Engineer: What is the target, and where is the site?

Analyst: It is a protein-serine/threonine phosphatase from an unclassified Phytomonas, possibly just one domain. The site is mostly helical, with neighbouring loops and a little strand.

Engineer: The target sequence is: MRNLLDAELDATNTAHRMRPHPPVTSVLDNQLFIGGLPDNEALQILRKEGVKHIINCCAQEYLTDPLIAEEFHAHNLECYDTADYFILHHDYEPFAKLLMNILQKQEKVFVHCIGGINRSVTLCCTFLMEMLQISPVAAVKKLRKNGRMYILDNVSFRHQLVDFYFQVVLPRINEEEVLHRA

The starting nanobody is: QVQLQESGGGLVQAGGSLRLSCAASGRTRRLIAMGWFRKAPGKEREFVAAIQLPFGIIYYADSVKGRFAFSRDNAKNTVYLQMNSLKPEDTAVYYCVARRRFSSRLSLPEEYDYWGQGTQVTVSS

Predicted starting complex, target first:
């Protein structure tokens, strides 16, 4: 699994290293938007789409602008983008609870870090894997289908996605297979 | 294949209480939500309450909020609906429901893969 994810990501990241991302990337039928620090183009898109919430995954480095926090419901997380940071252990449960609550209210949300490459992508891919019961590669393909091609260059975060899949997602899928074999 | 078995329905006077139970059996690890809908004669199926199973987040319809309490036992295969301060308009067949896939639309009946047989709740004046 790790080798397959690494091969998928490394080939595409090499091809897209110098190409800009779209200002936001939409998933979950335009309910969840992913990106980096929002510029004016991103904010215009968020307003047009009726996004009501912003989850800032890099609040320890860049607090959400007070004017943006007045316009949107701002939520701050302090996630680090380093090889030794266990983002899923520290941040995923509070992130997922918050995101689930927002989506159940039929409200739209923008999840961002600085570059829209590692922290926001890791947390959102984990949410997609758990809720849709899909593999890390399938979650990555959903982001890439919507234009976010250069992602997950933090290899530790890739491995955390794979570990989450085997520890949490795959056992749920395999319950059906085990019952059939018995 | 998930099987849902409701119990606890019956006749109660207005202002009274009932506790509904729903036991799930079969391939339950894939379930992402469990909940309750109700159907009164001449009305469409109405969402009552649900739990999102990964984190235990509970949602209520506005009409029952503060009066009904959803809970789950530690075995994780049984959910309960404690119904307090019952009103005649709570009279309905109550259905346990479950689903395998995430949806932001908990209130839509078509989003639920599994339905129990239903249990009658009747609230007299």
């Amino acid at each position: 699994m790790r080798n397959l994810l690494d091969a998928e990501l490394d080939a595409t990241n090499t091809a897209h290293r110098m190409r800009p991302h779209p200002p936001v990337t939409s998933v979950l039928d335009n309910q969840l938007f992913i990106g980096g620090l929002p510029d004016n183009e991103a904010l215009q898109i968020l307003r047009k789409e009726g996004v009501k919430h912003i989850i800032n995954c890099c609040a320890q480095e860049y607090l959400t602008d007070p004017l943006i926090a007045e316009e949107f419901h701002a939520h701050n997380l302090e996630c680090y983008d380093t090889a030794d940071y266990f983002i899923l252990h520290h941040d995923y449960e509070p992130f997922a609870k918050l995101l689930m609550n927002i989506l159940q209210k039929q409200e739209k949300v923008f999840v961002h870090c600085i570059g829209g490459i590692n922290r926001s992508v890791t947390l959102c891919c984990t949410f997609l894997m758990e809720m849709l019961q899909i593999s890390p590669v399938a979650a990555v393909k959903k982001l890439r289908k919507n234009g976010r091609m250069y992602i997950l260059d933090n290899v530790s975060f890739r491995h955390q996605l794979v570990d989450f899949y085997f520890q949490v997602v795959l056992p749920r899928i395999n319950e059906e297979e085990v019952l059939h074999r018995a | 294949q998930v099987q849902l078995q409701e119990s606890g329905g019956g006749l109660v006077q207005a202002g009274g209480s009932l506790r509904l139970s729903c036991a799930a059996s079969g391939r339950t690890r894939r379930l992402i939500a469990m909940g309750w809908f109700r159907k009164a004669p001449g009305k469409e199926r109405e969402f009552v309450a649900a739990i999102q199973l990964p984190f235990g987040i509970i949602y209520y319809a506005d009409s029952v909020k503060g009066r009904f309490a959803f809970s789950r036992d530690n075995a994780k295969n049984t959910v309960y609906l404690q119904m307090n301060s019952l009103k005649p308009e709570d009279t309905a067949v109550y259905y346990c429901v479950a689903r395998r896939r995430f949806s932001s639309r908990l209130s839509l009946p078509e989003e639920y893969d599994y339905w129990g047989q239903g249990t009658q709740v009747t609230v007299s004046s």

Analyst: Every structure and binding effect here comes from computation, not measurement. Numbering runs sequentially along each chain, with no antibody scheme. Substitutions are always in the binder, and each round builds on the incumbent, the best design so far.

Engineer: Round one is Tyr59His, in CDR2, where the tyrosine rests against target Gln104. How does it fare?

Analyst: It ranks worse, so the starting design stays. No reliable pose emerges, but the smaller, more polar histidine may cover Gln104 less well.

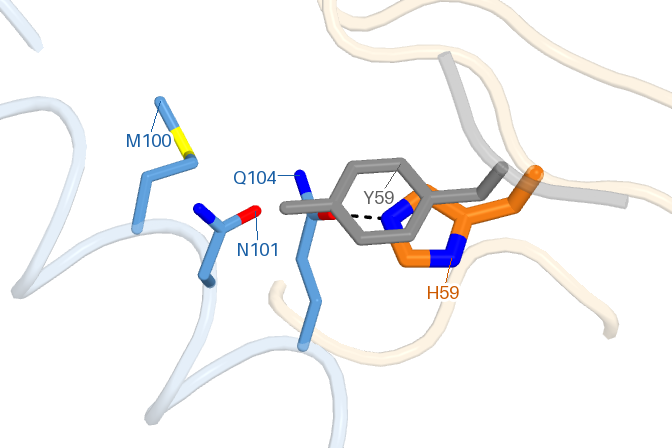
Tyr59His beside target Met100, Asn101 and Gln104, with the old side chain gray, the new one orange and target residues blue. Throughout, dashed lines are the polar contacts of just the one model drawn; the discussion ignores those that don't recur across predictions.

Engineer: Round two combines Ile32Leu in CDR1 with Arg101Thr, Arg105Leu and Leu106Glu in CDR3. On the target, Ile32 touches Met131, Arg101 grazes Met131 and Leu132, Arg105 hydrogen-bonds to Gln106, and Leu106 meets Gln104.

Analyst: The variant ranks far worse and has no dependable pose. Losing a hydrogen-bond donor at 105 or putting charge at 106 could hurt, but neither is isolated.

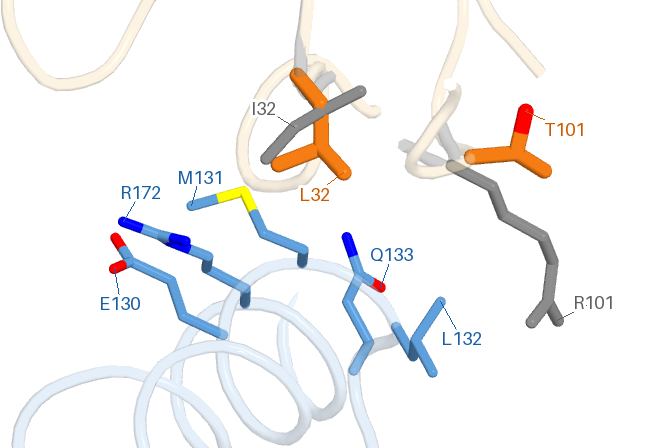
Ile32Leu and Arg101Thr, overlaid on the earlier pose near target Met131, Leu132 and Gln133.

Engineer: What about Arg100Tyr with Arg105Lys? Arg100 makes a backbone hydrogen bond with target Gln133, and Arg105 has its bond to Gln106.

Analyst: That pair ranks better and becomes the incumbent. Tyr100 keeps the backbone bond, Lys105 only brushes Gln106, and binder Thr28 gains a hydrogen bond to target Glu175. The gain may be indirect, and neither substitution can claim it alone.

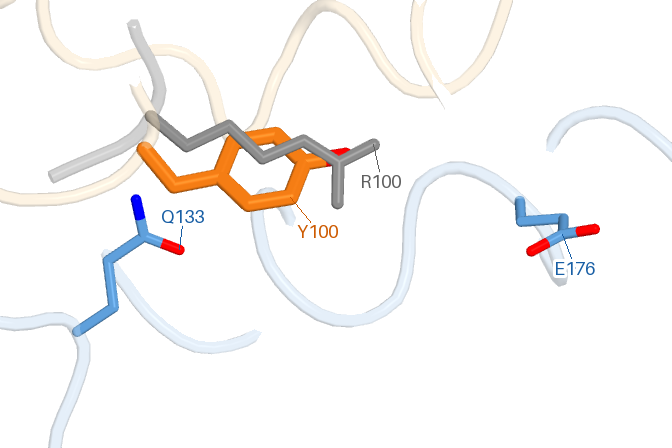
Arg100Tyr with target Gln133 and Glu176.

Engineer: Round four is Pro54Tyr. This CDR2 proline sits against target Glu130 and Met131.

Analyst: It ranks far worse, with no trustworthy placement. Proline is compact and restrains the backbone, so tyrosine might crowd the helix or loosen the loop.

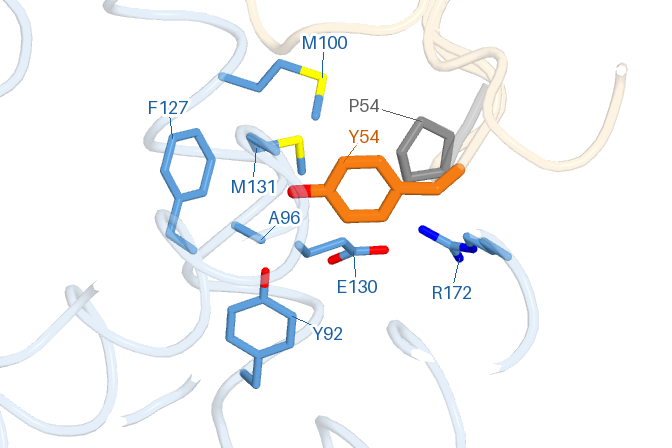
Pro54Tyr, overlaid on the earlier pose near target Phe127, Glu130 and Met131.

Engineer: Next come Arg30Tyr, Phe102Met, Ser103Asp and Leu106Phe. Arg30 hydrogen-bonds to target Gln133 and touches Arg172 and Ile173. Phe102 lies against Leu103 and Met131, bonding backbone to backbone with the latter. Ser103 has a backbone bond with Gln104, which Leu106 also touches.

Analyst: Together they rank far worse, and the complex is uncertain. Disturbing CDR1 and CDR3 contacts at once may be too much.

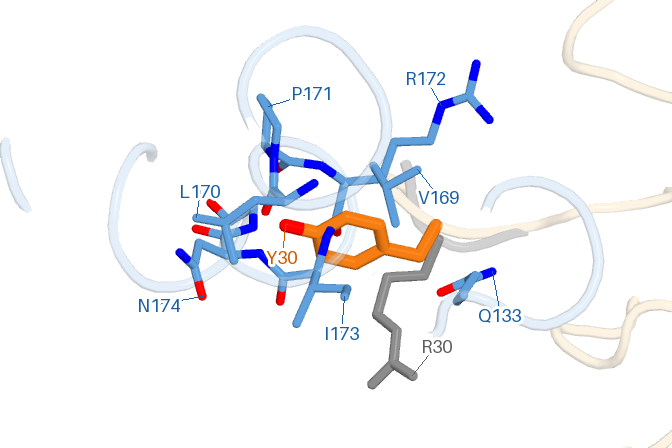
Arg30Tyr, overlaid on the earlier pose near target Gln133, Arg172 and Ile173.

Engineer: And Arg101Val alone? The arginine only skims target Met131.

Analyst: This ranks better and is carried forward. Val101 settles against target Leu132, suggesting that a short nonpolar side chain suits that spot more than a long charged one.

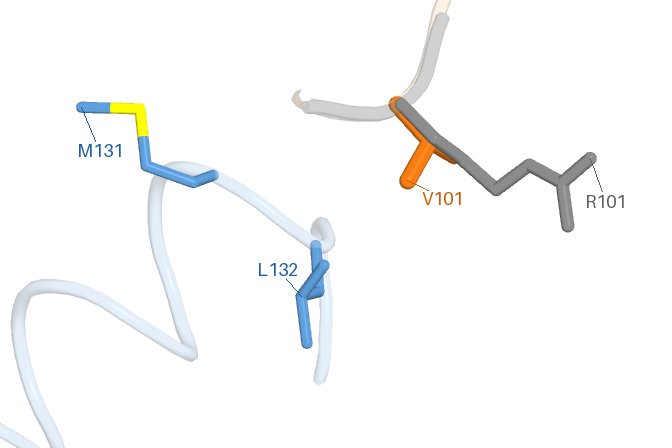
Arg101Val with target Met131 and Leu132.

Engineer: Round seven is Ile57Val, in CDR2, where the isoleucine leans on target Met100.

Analyst: Valine ranks worse. It still reaches Met100, but with one carbon fewer it probably buries less surface.

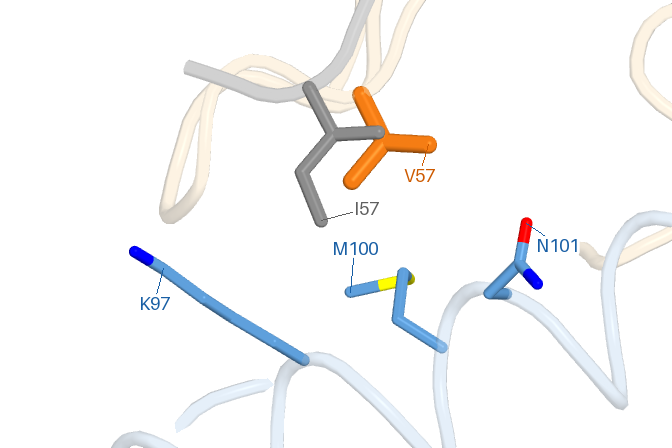
Ile57Val with target Lys97, Met100 and Asn101.

Engineer: How about Pro54Leu, Ile57Tyr, Ser104Met and Leu106Tyr? Pro54 touches target Met131, Ile57 touches Met100, and Leu106 touches Gln104. Ser104 meets Leu103, hydrogen-bonds to Gln31 and has a backbone bond with Gln106.

Analyst: The set ranks far worse, without a credible pose. Every replacement is bigger, so crowding is plausible, and methionine also lacks serine's hydroxyl.

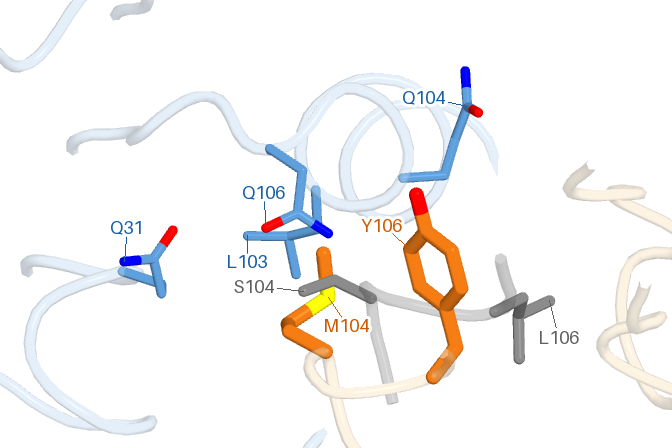
Ser104Met and Leu106Tyr with target Gln31, Leu103, Gln104 and Gln106.

Engineer: Round nine brings Arg30Met, Gln52Leu, Ile57Asn and Ser104Thr. Gln52 and Ile57 both contact target Met100. Arg30 still holds Gln133, Arg172 and Ile173, and Ser104 holds Gln31, Leu103 and Gln106.

Analyst: It ranks far worse despite some new contacts. Leu52 adds target Gln104, and Asn57 hydrogen-bonds to Asn101 and the Lys97 backbone. However, Met30 loses Arg172 and the side-chain bond to Gln133, while Thr104 loses Gln31. Those losses may outweigh the gains.

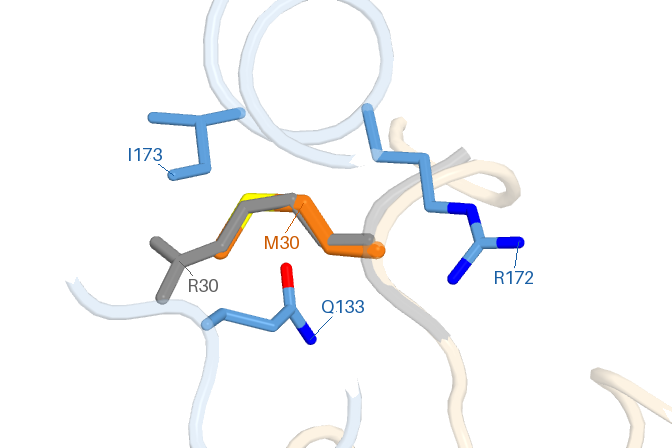
Arg30Met with target Gln133, Arg172 and Ile173.

Engineer: Now take Arg29Lys, Gln52His, Phe55Ala and Tyr100Lys. Arg29 lies against target Glu175 with a backbone bond, Gln52 touches Met100, and Tyr100 has its backbone bond with Gln133. Phe55 spans Glu93, Ala96, Lys97, Met100 and Met131.

Analyst: These rank far worse and yield no firm pose. Alanine would leave much of that broad patch uncovered, though the other substitutions may contribute.

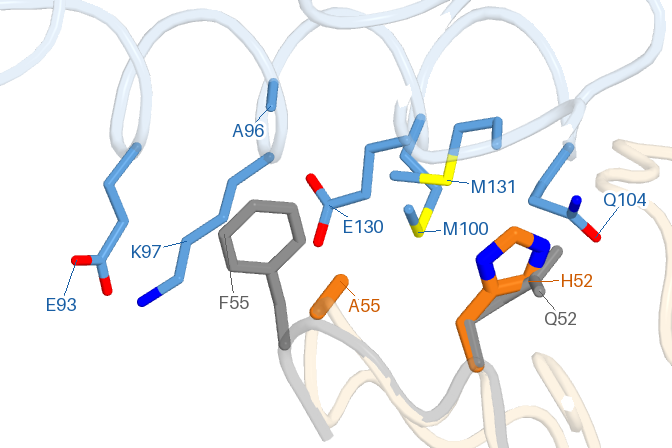
Phe55Ala and Gln52His, overlaid on the earlier pose near target Ala96, Lys97, Met100 and Met131.

Engineer: Round eleven has Ala33Asp, Gln52Asn, Phe55Leu and Lys105Arg. Ala33 has no lasting target contact, Gln52 touches Met100, Phe55 covers that same patch, and Lys105 brushes Gln106.

Analyst: The combination ranks far better and takes over as incumbent. Asn52 touches both target Met100 and Met131, Leu55 keeps the patch except Glu93, and Arg105 forms a salt bridge with target Asp29. Asp33 makes no lasting contact.

Elsewhere, Ile32 shifts from target Met131 to Gln133, Pro54 reaches Arg172, and Ile57 reaches Asn101. Arg30 gives up Ile173 and its side-chain bond to Gln133. The smaller CDR2 residues may seat the loop more snugly, but this round cannot divide the credit.

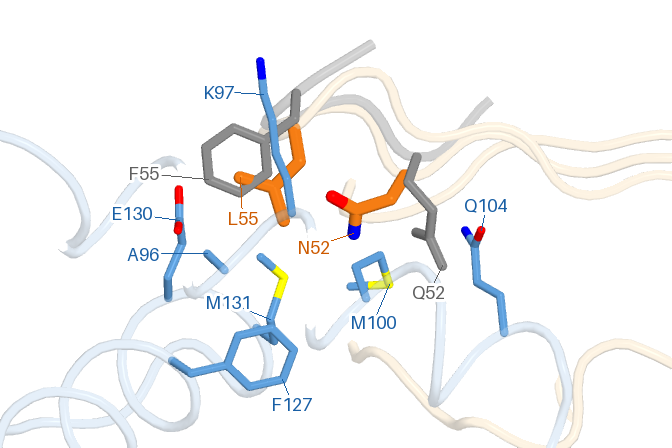
Phe55Leu and Gln52Asn with target Ala96, Lys97, Met100 and Met131.

Engineer: What of Gly26Arg, Arg27Tyr, Arg30Met and Val101Ile? Gly26 grazes target Leu179 and Arg27 rests on it. Arg30 has a backbone bond with Gln133, and Val101 touches Leu132.

Analyst: They rank far worse, leaving the pose unresolved. Three substitutions might reshape CDR1, but no single cause can be identified.

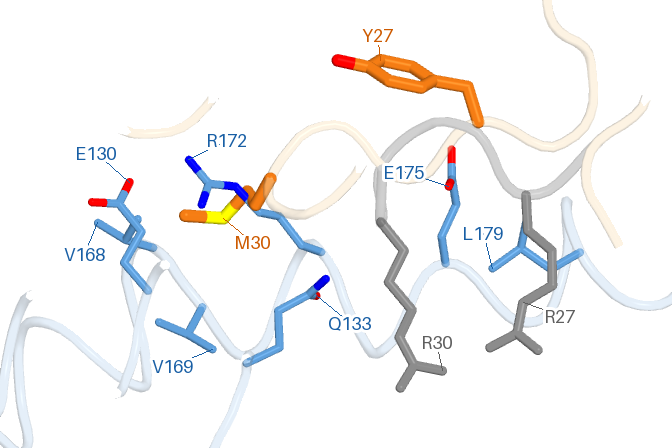
Arg30Met and Arg27Tyr, overlaid on the earlier pose near target Gln133, Glu175 and Leu179.

Engineer: Round thirteen pairs Leu53Trp with Ser107Gly. Leu53 has no persistent target contact, and Ser107 just skims Gln106.

Analyst: The pair ranks far worse, with no convincing pose. The old contacts don't explain it, though added bulk or flexibility could alter the loops.

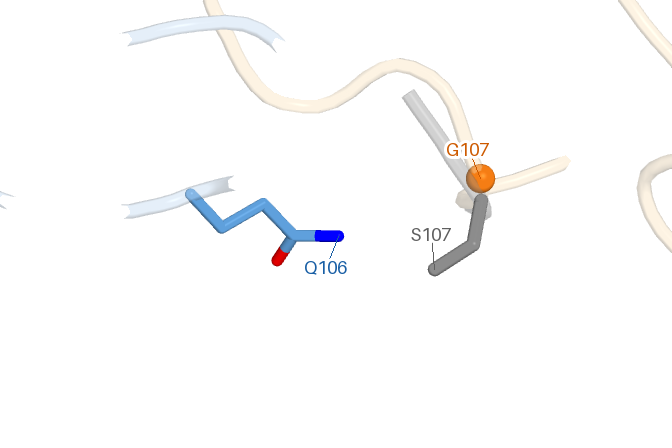
Ser107Gly, overlaid on the earlier pose near target Gln106.

Engineer: And Tyr100Arg, restoring the original residue? The tyrosine has the backbone bond with target Gln133.

Analyst: It ranks about the same, so the incumbent keeps tyrosine. Arginine makes the same bond, as one might expect when the contact uses the main chain.

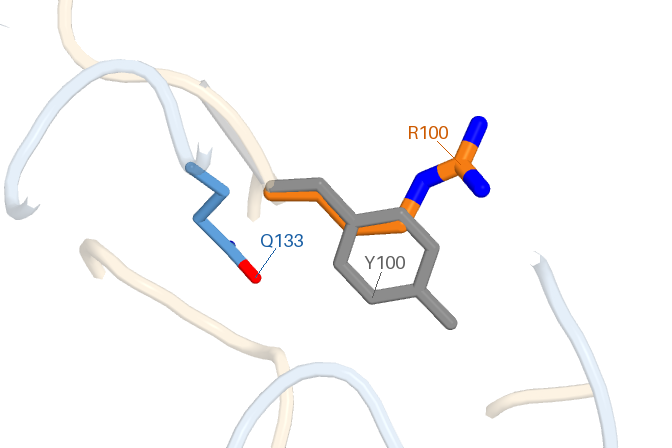
Tyr100Arg with target Gln133.

Engineer: Round fifteen is Gly26Glu with Phe102Trp. Gly26 grazes target Leu179, while Phe102 nestles against Met100, Leu103 and Met131, with the backbone bond to Met131.

Analyst: This one ranks worse. Trp102 keeps those contacts and adds target Phe127, while Glu26 has no lasting partner. Ser104 regains its bonds with Gln31 and Gln106, and Ile32 returns to Met131, but Arg29 and Ile57 lose backbone bonds with Glu175 and Gln104. The larger ring may shift the binder, though Glu26 could also be responsible.

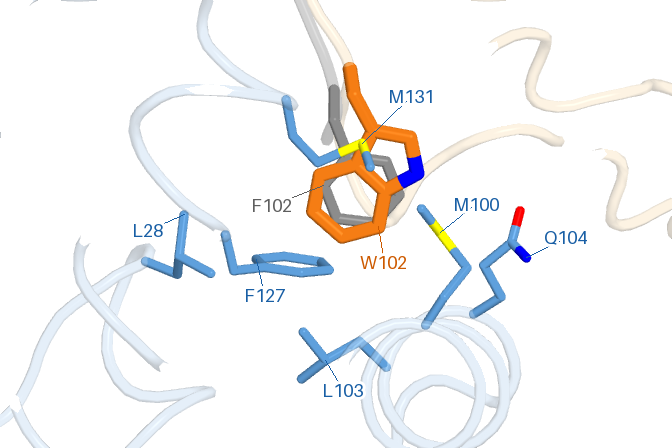
Phe102Trp with target Met100, Leu103, Phe127 and Met131.

Engineer: What happens with Asn52Gln and Leu55Phe? Both current residues touch target Met100 and Met131, and Leu55 also meets Ala96 and Lys97.

Analyst: Reverting them ranks far worse. Gln52 loses Met131, and Phe55 gains Glu93 and Glu130 but leaves Met100. Ile57 loses Asn101 and its backbone bond with Gln104, although Arg30 and Ser104 recover some earlier contacts. Since Asp33 and Arg105 remain, the smaller pair evidently matters, probably by fitting around the two methionines.

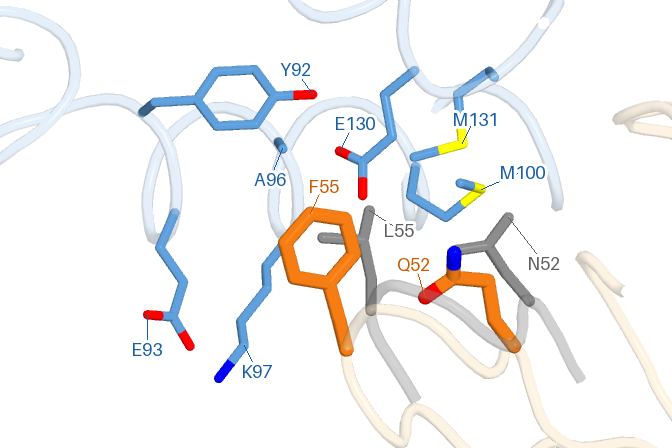
Leu55Phe and Asn52Gln with target Glu93, Met100, Glu130 and Met131.

Engineer: Round seventeen combines Arg29Lys, Pro54Leu, Leu55Val and Phe102Asp. Arg29 holds target Glu175, Pro54 touches Arg172, and Leu55 and Phe102 share Met100 and Met131.

Analyst: The result ranks far worse and cannot be placed reliably. Burying aspartate's charge on a nonpolar surface is a likely cost, although it isn't tested alone.

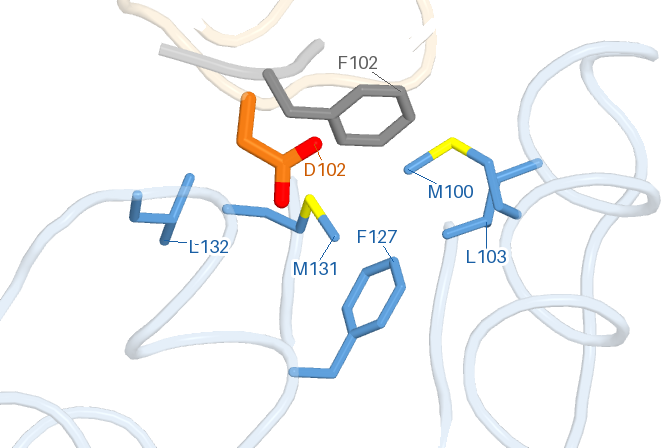
Phe102Asp, overlaid on the earlier pose near target Met100, Leu103 and Met131.

Engineer: And Asn52Gln with Arg99Gln? Asn52 touches the target's two methionines, while Arg99, in CDR3, has no stable target contact.

Analyst: That ranks far worse, with no well-defined complex. It fits a preference for the shorter amide at 52, but Arg99 might also support its loop.

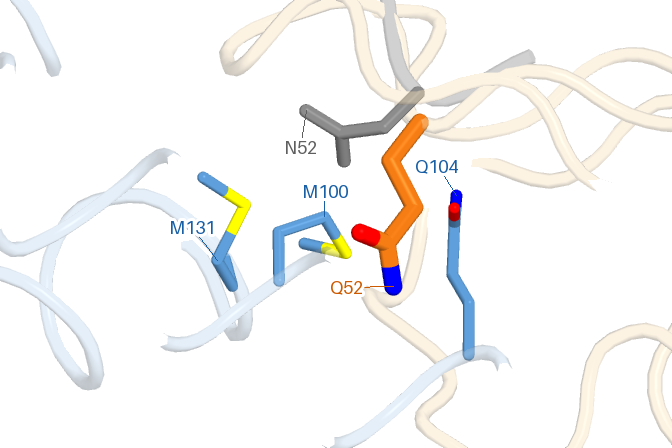
Asn52Gln, overlaid on the earlier pose near target Met100, Gln104 and Met131.

Engineer: Which design is best overall?

Analyst: The one from round eleven, which ranks far better than the start and has a confidently predicted interface. It carries Ala33Asp, Gln52Asn, Phe55Leu, Arg100Tyr and Arg101Val, with Arg105 restored.

Its sequence is: QVQLQESGGGLVQAGGSLRLSCAASGRTRRLIDMGWFRKAPGKEREFVAAINLPLGIIYYADSVKGRFAFSRDNAKNTVYLQMNSLKPEDTAVYYCVARYVFSSRLSLPEEYDYWGQGTQVTVSS

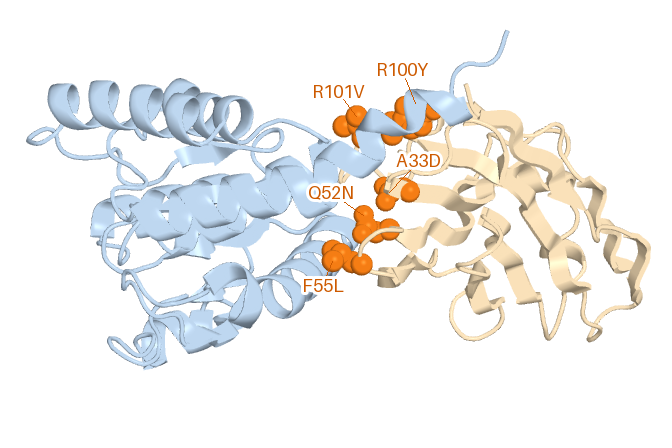
The final complex, with the target pale blue, the binder pale orange and side chains that differ from the start as orange spheres.

Engineer: So what does this target want from a binder?

Analyst: The predictions favor close cover of target Met100 and Met131 by binder Asn52, Leu55 and Phe102: a short amide, a medium aliphatic side chain and an aromatic ring. Single substitutions support valine at 101 against target Leu132, proline at 54, isoleucine at 57 along the helix, and tyrosine at 59 beside target Gln104.

Around that centre, binder Arg29 makes a backbone bond with target Glu175, and positions 30 and 100 do so with Gln133. Tyrosine and arginine serve about equally at 100. Arg105 pairs with target Asp29, although its separate contribution is unknown.

The predictions argue against tyrosine at 54, trimming 57 or 59, and enlarging 52 and 55 together. Alanine at 55 and charge at 102 also look unfavorable, though only in combinations. Extra contacts alone do not ensure stronger predicted binding.